# Nanobody replacements against a dinitrogenase cofactor biosynthesis domain protein

The target is a dinitrogenase iron-molybdenum cofactor biosynthesis domain-containing protein from a Lentisphaerota bacterium, possibly a single domain of it. Its site spans helices and adjoining loops, with a mixture of hydrophobic, polar and basic side chains.

Target sequence: MSEFICRRKMKTALAVDESDHLSATLGSAAGFLLLSGEERMRLVPAEKIPLFLRKHQVGTLICNGIGNCMKDLLTSMGIEIIPGVSGEAAEVIASYRSGTLVPGEKYSCADHGRTCGECPGSF

Starting nanobody: QVQLQESGGGLVQAGGSLRLSCKASGILLRKYATTWYRQAPGKERELVALITTSGITETVDSVKGRFTISRDNVQNTVYLEMNNLKPEDTAVYYCNAANNKRGEDYWGQGTQVTVSS

Predicted structure:
């Protein structure tokens, strides 16, 4: 027990489709790849996405399309968002680990020809 | 030096009430998402309630209607008011303050809550 040392390694999550490419929008994700060190684990949420991410101590979310309401909510929950990212998850993970991953400028759901999922309102 | 100090735990009979406090020093809790987690023996830690930097609150279904999270920005303290306690609420309760944009994720040492039947 340590009241002075509570820095735990927060996880990084990627919102993916069924083929483990970055999902076009956060709301349409088939699952999430959670990175812990060199390991990765694929999970399908049993709860709404914001609660799921916080429950698993996700500190960074890598995604493609995301609505402003959802982005603001996740940020207020202490989660950093890297939006506008596309492609195969393995390539994105490699770029992230090497420090070369940058957020895309076109990350609104409209930029991807889609409607965003509903703003959660509550979790 | 950042510290989160939980208090208010103890032994209580089923149906009773407790109020947990998480008092911070070294940071202002209004700038952090604050979450109560609990861990019962032999079980994984589970999220119980959270309050966002903007003051939005949420509790998990198993405690909804019984537990309320709140923040007092003057006292720099987040509370968990627990009513109608049940033996299954027995656990160590942990306070967490997180802001990953700043690379910060703080945890307290925990406070034991024991609910006897």
């Amino acid at each position: 027990m340590s009241e002075f040392i509570c820095r735990r390694k927060m996880k990084t999550a990627l919102a993916v489709d069924e083929s483990d490419h970055l999902s076009a929008t956060l709301g349409s994700a088939a699952g999430f790849l959670l990175l812990s060190g060199e390991e990765r684990m694929r999970l399908v949420p049993a709860e709404k996405i914001p609660l799921f991410l916080r429950k698993h101590q996700v500190g960074t979310l890598i995604c493609n399309g995301i609505g402003n309401c959802m982005k603001d909510l996740l940020t207020s929950m202490g989660i950093e968002i890297i939006p506008g990212v596309s492609g195969e998850a393995a390539e994105v993970i490699a770029s992230y680990r090497s420090g070369t991953l940058v957020p895309g400028e076109k990350y609104s759901c409209a930029d991807h020809g889609r409607t965003c999922g509903e703003c959660p309102g509550s979790f | 030096q950042v510290q989160l100090q939980e208090s208010g735990g103890g032994l209580v009979q089923a149906g009773g009430s407790l109020r947990l406090s998480c008092k911070a020093s070294g940071i202002l809790l209004r700038k952090y998402a604050t979450t109560w987690y609990r861990q019962a023996p032999g079980k994984e830690r589970e999220l119980v309630a959270l309050i966002t930097t903007s003051g939005i609150t949420e509790t998990v279904d198993s405690v909804k209607g019984r537990f309320t999270i709140s923040r007092d920005n003057v006292q720099n303290t987040v509370y968990l008011e627990m009513n109608n306690l049940k033996p299954e609420d027995t656990a160590v309760y942990y306070c967490n303050a997180a802001n990953n944009k700043r690379g910060e994720d703080y945890w307290g040492q925990g406070t034991q809550v024991t609910v006897s039947s």

All structures and outcomes here are predictions, with no measured affinities behind them. Numbering runs sequentially along each chain, and residues are the nanobody's unless marked as the target's. Each mutant is compared with its parent, the best design up to that point.

## Leucine in place of both Ala33 and Ile56

The pair gives a large predicted gain and becomes the parent. In CDR1, Ala33 contacts target Met77, whereas the longer Leu33 also reaches target Arg54. In CDR2, Leu56 settles against target Leu73, which Ile56 only grazes. The pose shifts, trading several contacts for others, including a hydrogen bond from Thr52 to target Ser76 and a salt bridge from Glu58 to target Lys48. Better hydrophobic fit is a plausible cause, but neither leucine can be credited alone.

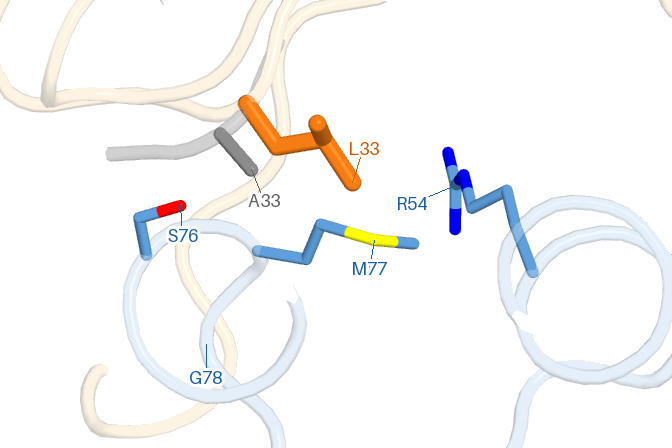
Leucine in place of Ala33 near target Arg54 and Met77, with the old side chain gray, the new one orange and target residues blue. Dashes in these pictures mark polar contacts in a single prediction; the text goes by what most predictions agree on, which may be fewer bonds.

## Asparagine in place of Thr52 and leucine in place of Ser54

Predicted binding is much weaker. In the parent, both hydroxyl-bearing residues hydrogen-bond to target Ser76, and Thr52 also lies against target Met77. The mutant yields no reliable pose, so crowding by the larger side chains is only an inference.

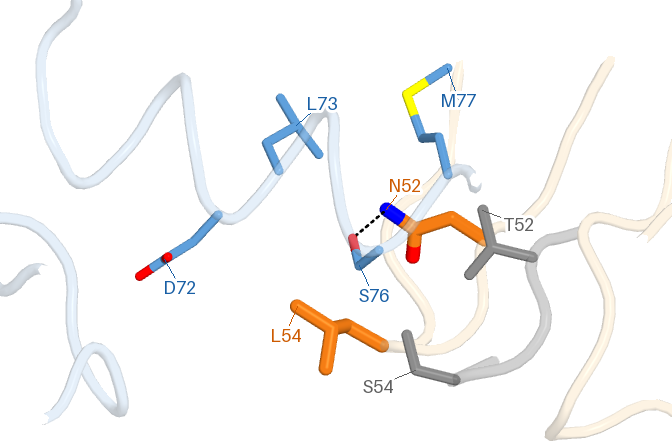
Asparagine in place of Thr52 and leucine in place of Ser54, near target Ser76 and Met77.

## Threonine in place of Leu33 and valine in place of Tyr106

This mutant is predicted to be neutral, and the parent stays. Thr33 gives up most of leucine's packing, while Val106 preserves tyrosine's contact with target Ile5. New CDR3 contacts, including a backbone hydrogen bond between Gly103 and target Arg8, may compensate.

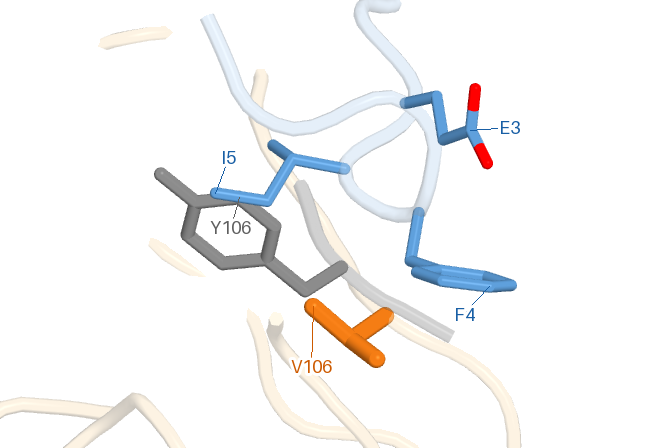
Valine in place of Tyr106, beside target Phe4 and Ile5.

## Arginine in place of Leu33

The predicted effect is strongly negative. Leu33 rests against target Arg54 and Met77, and no dependable pose emerges with arginine there. A long, positively charged side chain probably suits neither the methionine nor the like-charged arginine.

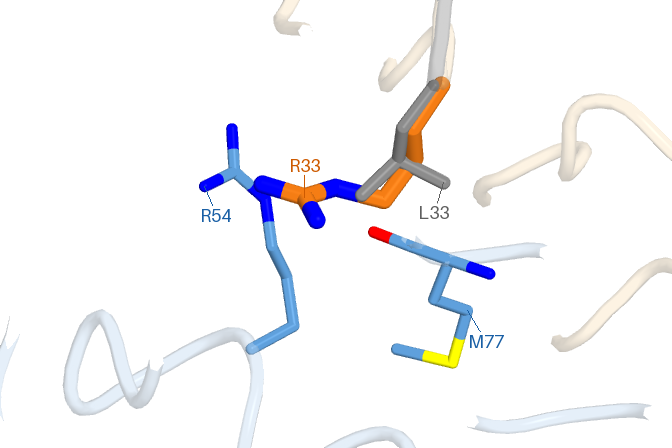
Arginine in place of Leu33, overlaid on the parent's pose beside target Arg54 and Met77.

## Serine in place of Leu56 and threonine in place of Glu58

A large predicted loss follows. Ser56 hardly reaches target Leu73, and Thr58 retains contact with target Leu51 but loses target Leu73 and the salt bridge to target Lys48. Reduced hydrophobic cover and lost charge pairing could both contribute.

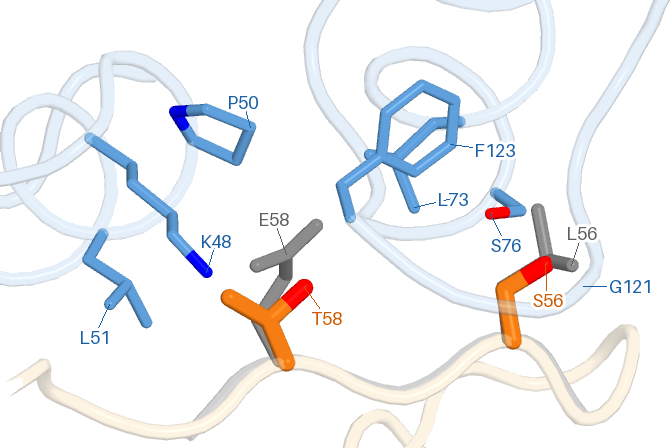
Serine in place of Leu56 and threonine in place of Glu58, near target Lys48, Leu51 and Leu73.

## Phenylalanine in place of Leu33

This replacement is predicted to be highly deleterious. Phe33 touches target Arg54 and Met77 just as leucine does, so the contacts do not explain the result. The rigid ring may be too bulky for the space.

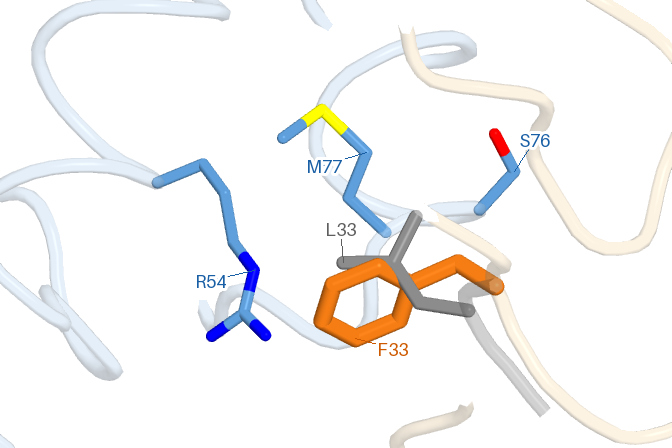
Phenylalanine in place of Leu33, beside target Arg54, Ser76 and Met77.

## Glycine in place of Ser54

Predicted binding is weaker. Serine's hydrogen bond to target Ser76 disappears, leaving only a glancing contact. That bond may matter here, or glycine may make CDR2 too flexible.

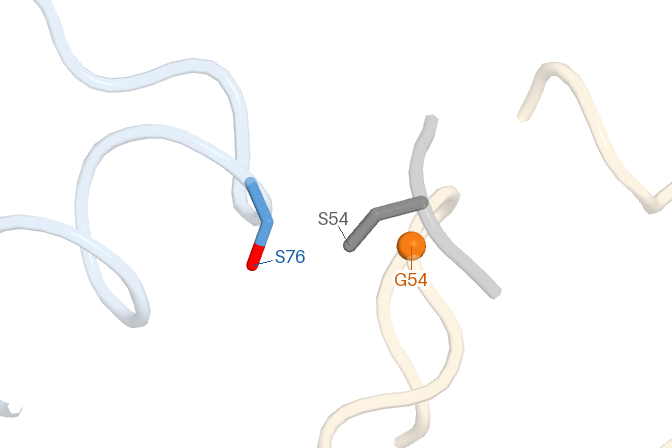
Glycine in place of Ser54, next to target Ser76.

## Phenylalanine in place of Ala98

The predicted effect is positive, and Phe98 is carried forward. Alanine at this CDR3 position scarcely reaches target Arg54, whereas the ring lies against both target Met10 and Arg54. It probably fills unused space, and aromatic faces pair well with methionine and arginine side chains. Nearby, Asn100 gains a hydrogen bond to the backbone of target Gly59.

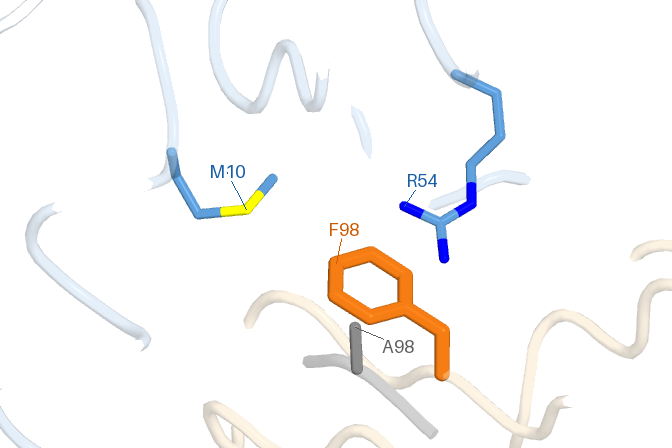
Phenylalanine in place of Ala98, beside target Met10 and Arg54.

## Methionine in place of Leu33 and tyrosine in place of Asn100

Together these bring a large predicted loss. Met33 contacts target Arg54 as well as target Met77. Tyr100 leans on target Met10 and Gly59 but lacks asparagine's hydrogen bonds to the backbone of target Gly59 and Gly78, and Thr53 loses its bonds to target Ser76. The new packing apparently cannot make up for these polar anchors, though the two replacements are not separated.

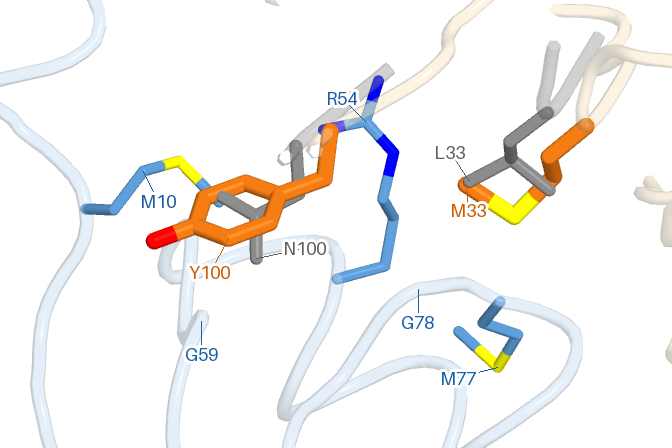
Methionine in place of Leu33 and tyrosine in place of Asn100, near target Met10, Gly59, Met77 and Gly78.

## Phenylalanine in place of Leu50 and glutamate in place of Asp105

Predicted binding is essentially unchanged, so neither is kept. Phe50 holds on to target Leu51 and Met77 while exchanging target Arg54 for target Pro50. Glu105 forms salt bridges with target Arg8 and Arg54, where aspartate makes little contact. Losses, including Leu47's contact with target Leu51, may offset these additions.

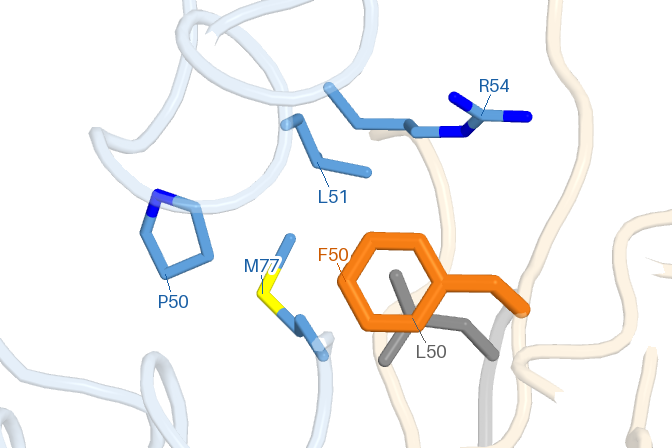
Phenylalanine in place of Leu50, near target Pro50, Leu51, Arg54 and Met77.

## Tryptophan in place of Leu33

Tryptophan is predicted to be strongly deleterious. Leucine sits against target Met77, but the mutant cannot be placed with confidence. Alongside the arginine and phenylalanine results, this suggests a size limit at position 33.

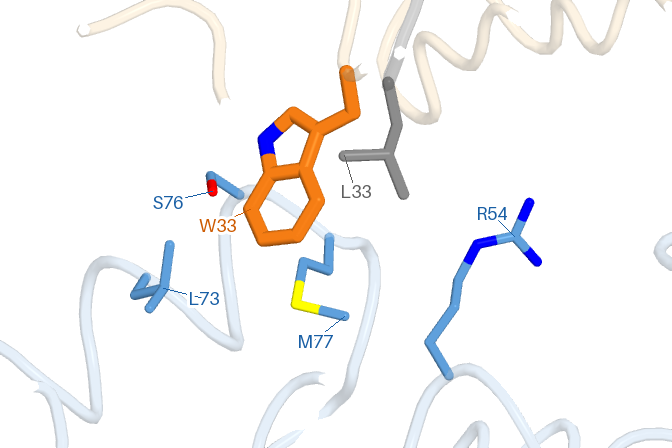
Tryptophan in place of Leu33, near target Arg54, Leu73 and Met77.

## Aspartate in place of Thr53 and tyrosine in place of Phe98

The mutant shows much weaker predicted binding. Tyr98 keeps the ring's contacts with target Met10 and Arg54, but Asp53 loses threonine's hydrogen bonds to the backbone of target Ser76. Asn100 also loses its bond to target Gly59. The contacts point toward position 53, although a cost from tyrosine's hydroxyl cannot be excluded.

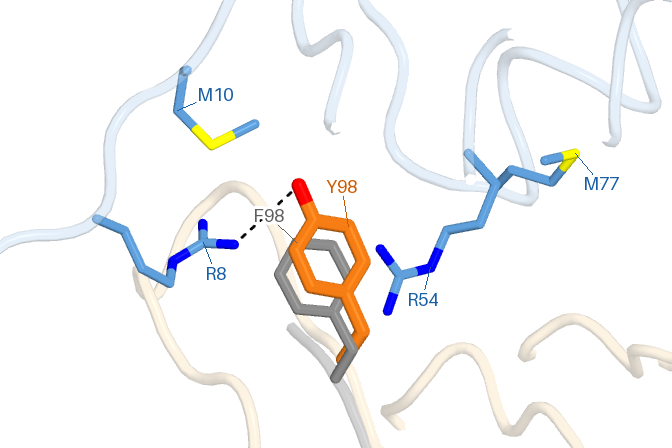
Tyrosine in place of Phe98, beside target Met10 and Arg54.

## Leucine in place of Phe98 and alanine in place of Arg102

The predicted effect is negative. Leu98 loses target Met10 and only brushes target Arg54, while position 102 makes little contact in either form. Removal of the ring is the likelier cause, but surrounding contacts also rearrange and this mutant does not isolate it.

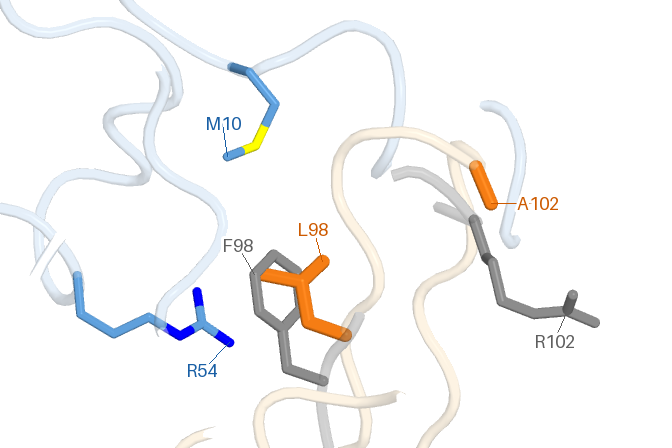
Leucine in place of Phe98 and alanine in place of Arg102, with target Met10 and Arg54.

## Serine in place of Thr52 and alanine in place of Ser54

This pair is predicted to be beneficial and becomes the parent. Ser52 keeps threonine's hydrogen bond to target Ser76 and its packing against target Ser76 and Met77. Ala54 gives up its predecessor's hydrogen bond to target Ser76, which therefore seems dispensable here. Leu56 gains contact with target Asp72, and Val60 with target Leu51. The smaller residues may let CDR2 seat more closely without the flexibility of glycine.

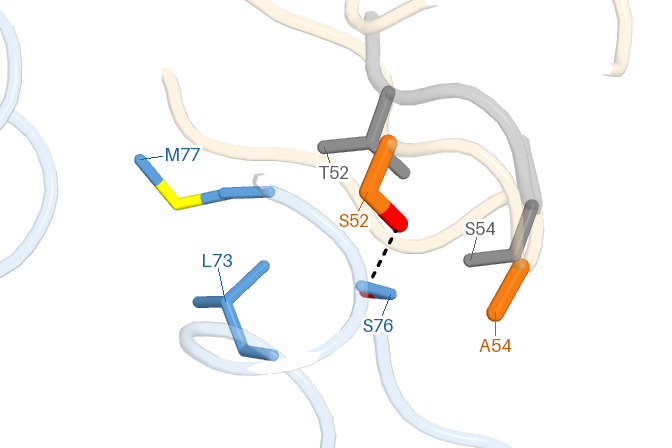
Serine in place of Thr52 and alanine in place of Ser54, near target Leu73, Ser76 and Met77.

## Asparagine in place of Ala54 and glutamate in place of Thr57

The result is a large predicted loss. Asn54 packs against and hydrogen-bonds to target Ser76, which alanine only skims, and position 57 has no stable target contact before or after. These contacts leave the outcome unexplained.

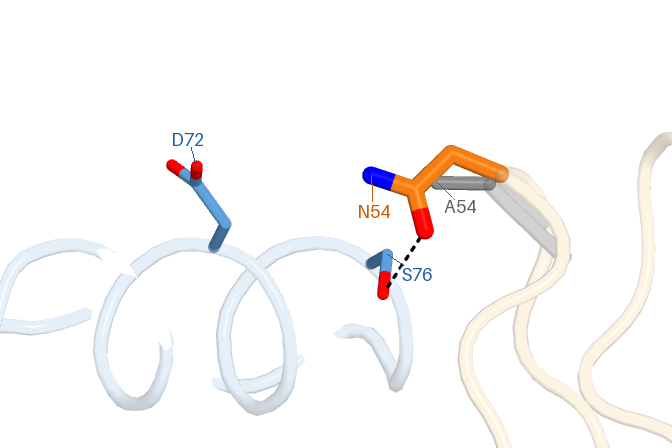
Asparagine in place of Ala54, beside target Asp72 and Ser76.

## Tryptophan in place of Glu58 and glutamate in place of Asp105

Predicted binding is far weaker. In the parent, Glu58 forms a salt bridge with target Lys48 and Asp105 with target Arg8, while the mutant has no reliable pose. Because Glu105 appears in an earlier neutral pair, suspicion falls on the bulky, uncharged Trp58, though without proof.

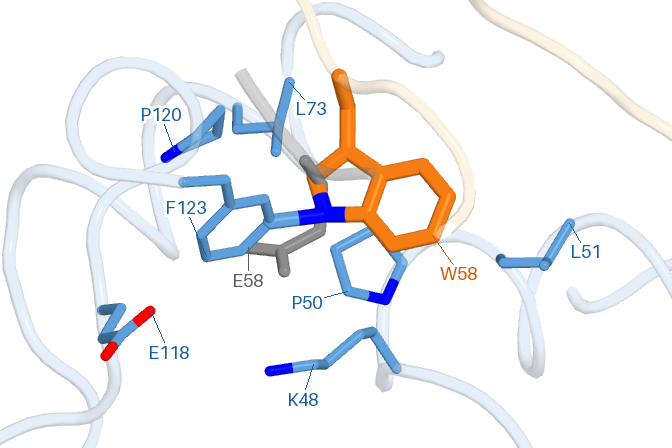
Tryptophan in place of Glu58, near target Lys48, Pro50 and Leu51.

## Leucine in place of Phe98

On its own, this replacement gives a predicted loss. Leu98 touches target Arg54 but not target Met10, and the pose shifts, separating Leu33 from target Arg54. This supports the inference that the broad ring spans a gap that leucine cannot.

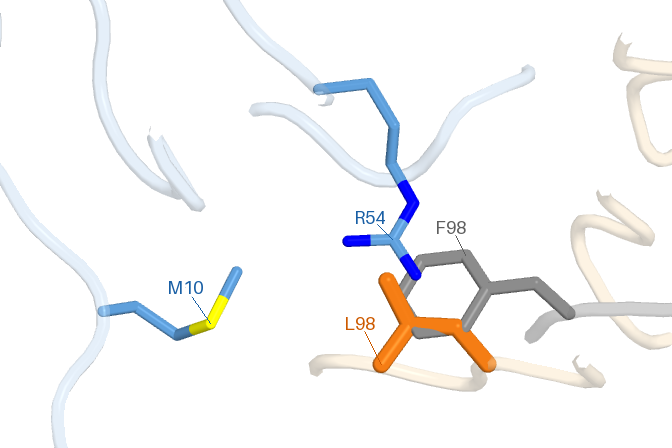
Leucine in place of Phe98, beside target Met10 and Arg54.

## Isoleucine in place of Leu50 and serine in place of Asn100

The combination is predicted to be deleterious. Ile50 retains target Leu51 and Met77 but loses target Arg54. Ser100 still hydrogen-bonds to the backbone of target Gly78, yet lacks asparagine's packing against target Met10 and Gly78. Thinner packing at either position could be responsible.

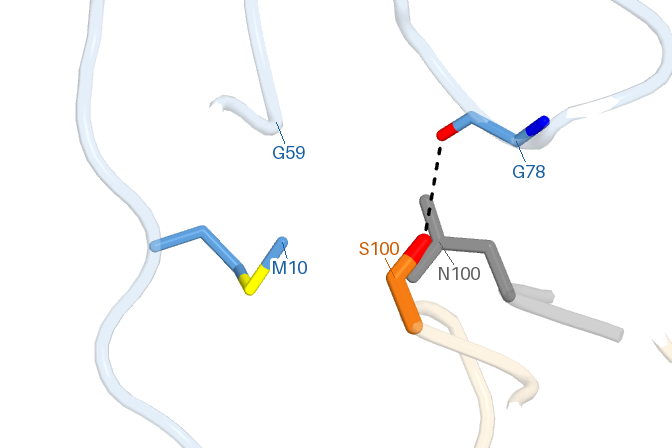
Serine in place of Asn100, near target Met10, Gly59 and Gly78.

## Glutamine in place of Ser52 and tryptophan in place of Glu58

The predicted effect is sharply negative. No trustworthy pose is available to compare with the parent, where Ser52 bonds to target Ser76 and Glu58 pairs with target Lys48. Both replacements add bulk at closely packed positions, and one removes a complementary charge, so either may be disruptive.

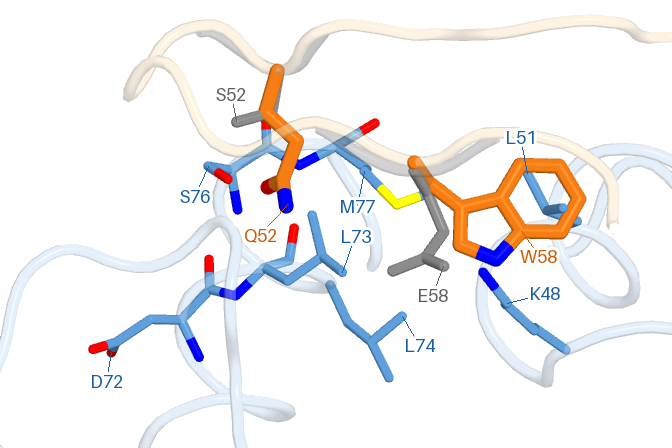
Glutamine in place of Ser52 and tryptophan in place of Glu58, overlaid on the parent's pose near target Lys48, Ser76 and Met77.

## The final design and what the target favors

The best design carries Leu33, Ser52, Ala54, Leu56 and Phe98. Its predicted binding is much stronger than that of the starting nanobody, and its interface is modelled with confidence.

Final nanobody: QVQLQESGGGLVQAGGSLRLSCKASGILLRKYLTTWYRQAPGKERELVALISTAGLTETVDSVKGRFTISRDNVQNTVYLEMNNLKPEDTAVYYCNAFNNKRGEDYWGQGTQVTVSS

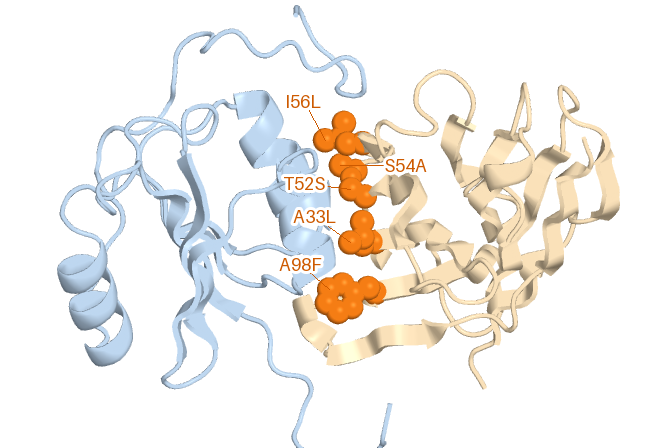
The final complex, with the target pale blue, the nanobody pale orange and side chains that differ from the start as orange spheres.

The predictions favor closely fitted hydrophobic side chains over target Met10, Leu51, Leu73 and Met77 and alongside target Arg54. Leucines at 33, 47, 50 and 56 supply much of this cover, while position 98 does best with phenylalanine. Around target Ser76, the preferred arrangement is a small hydroxyl residue at 52, alanine at 54 and Thr53 bonding to the target backbone.

Polar contacts complete the modelled interface. Asn96 hydrogen-bonds to target Arg54 and Asn100 to the backbone of target Gly78. Glu58 and Asp61 pair with target Lys48, and Asp105 with target Arg8.

The predictions disfavor arginine or aromatic rings at 33, glycine at 54 and smaller aliphatic residues at 98. Paired replacements also argue, less directly, against enlarging 52 or 54 and against giving up Thr53, Glu58 or Asn100. Extra contacts alone do not ensure a predicted gain, and the favored designs match side-chain size to the available space while keeping their polar anchors.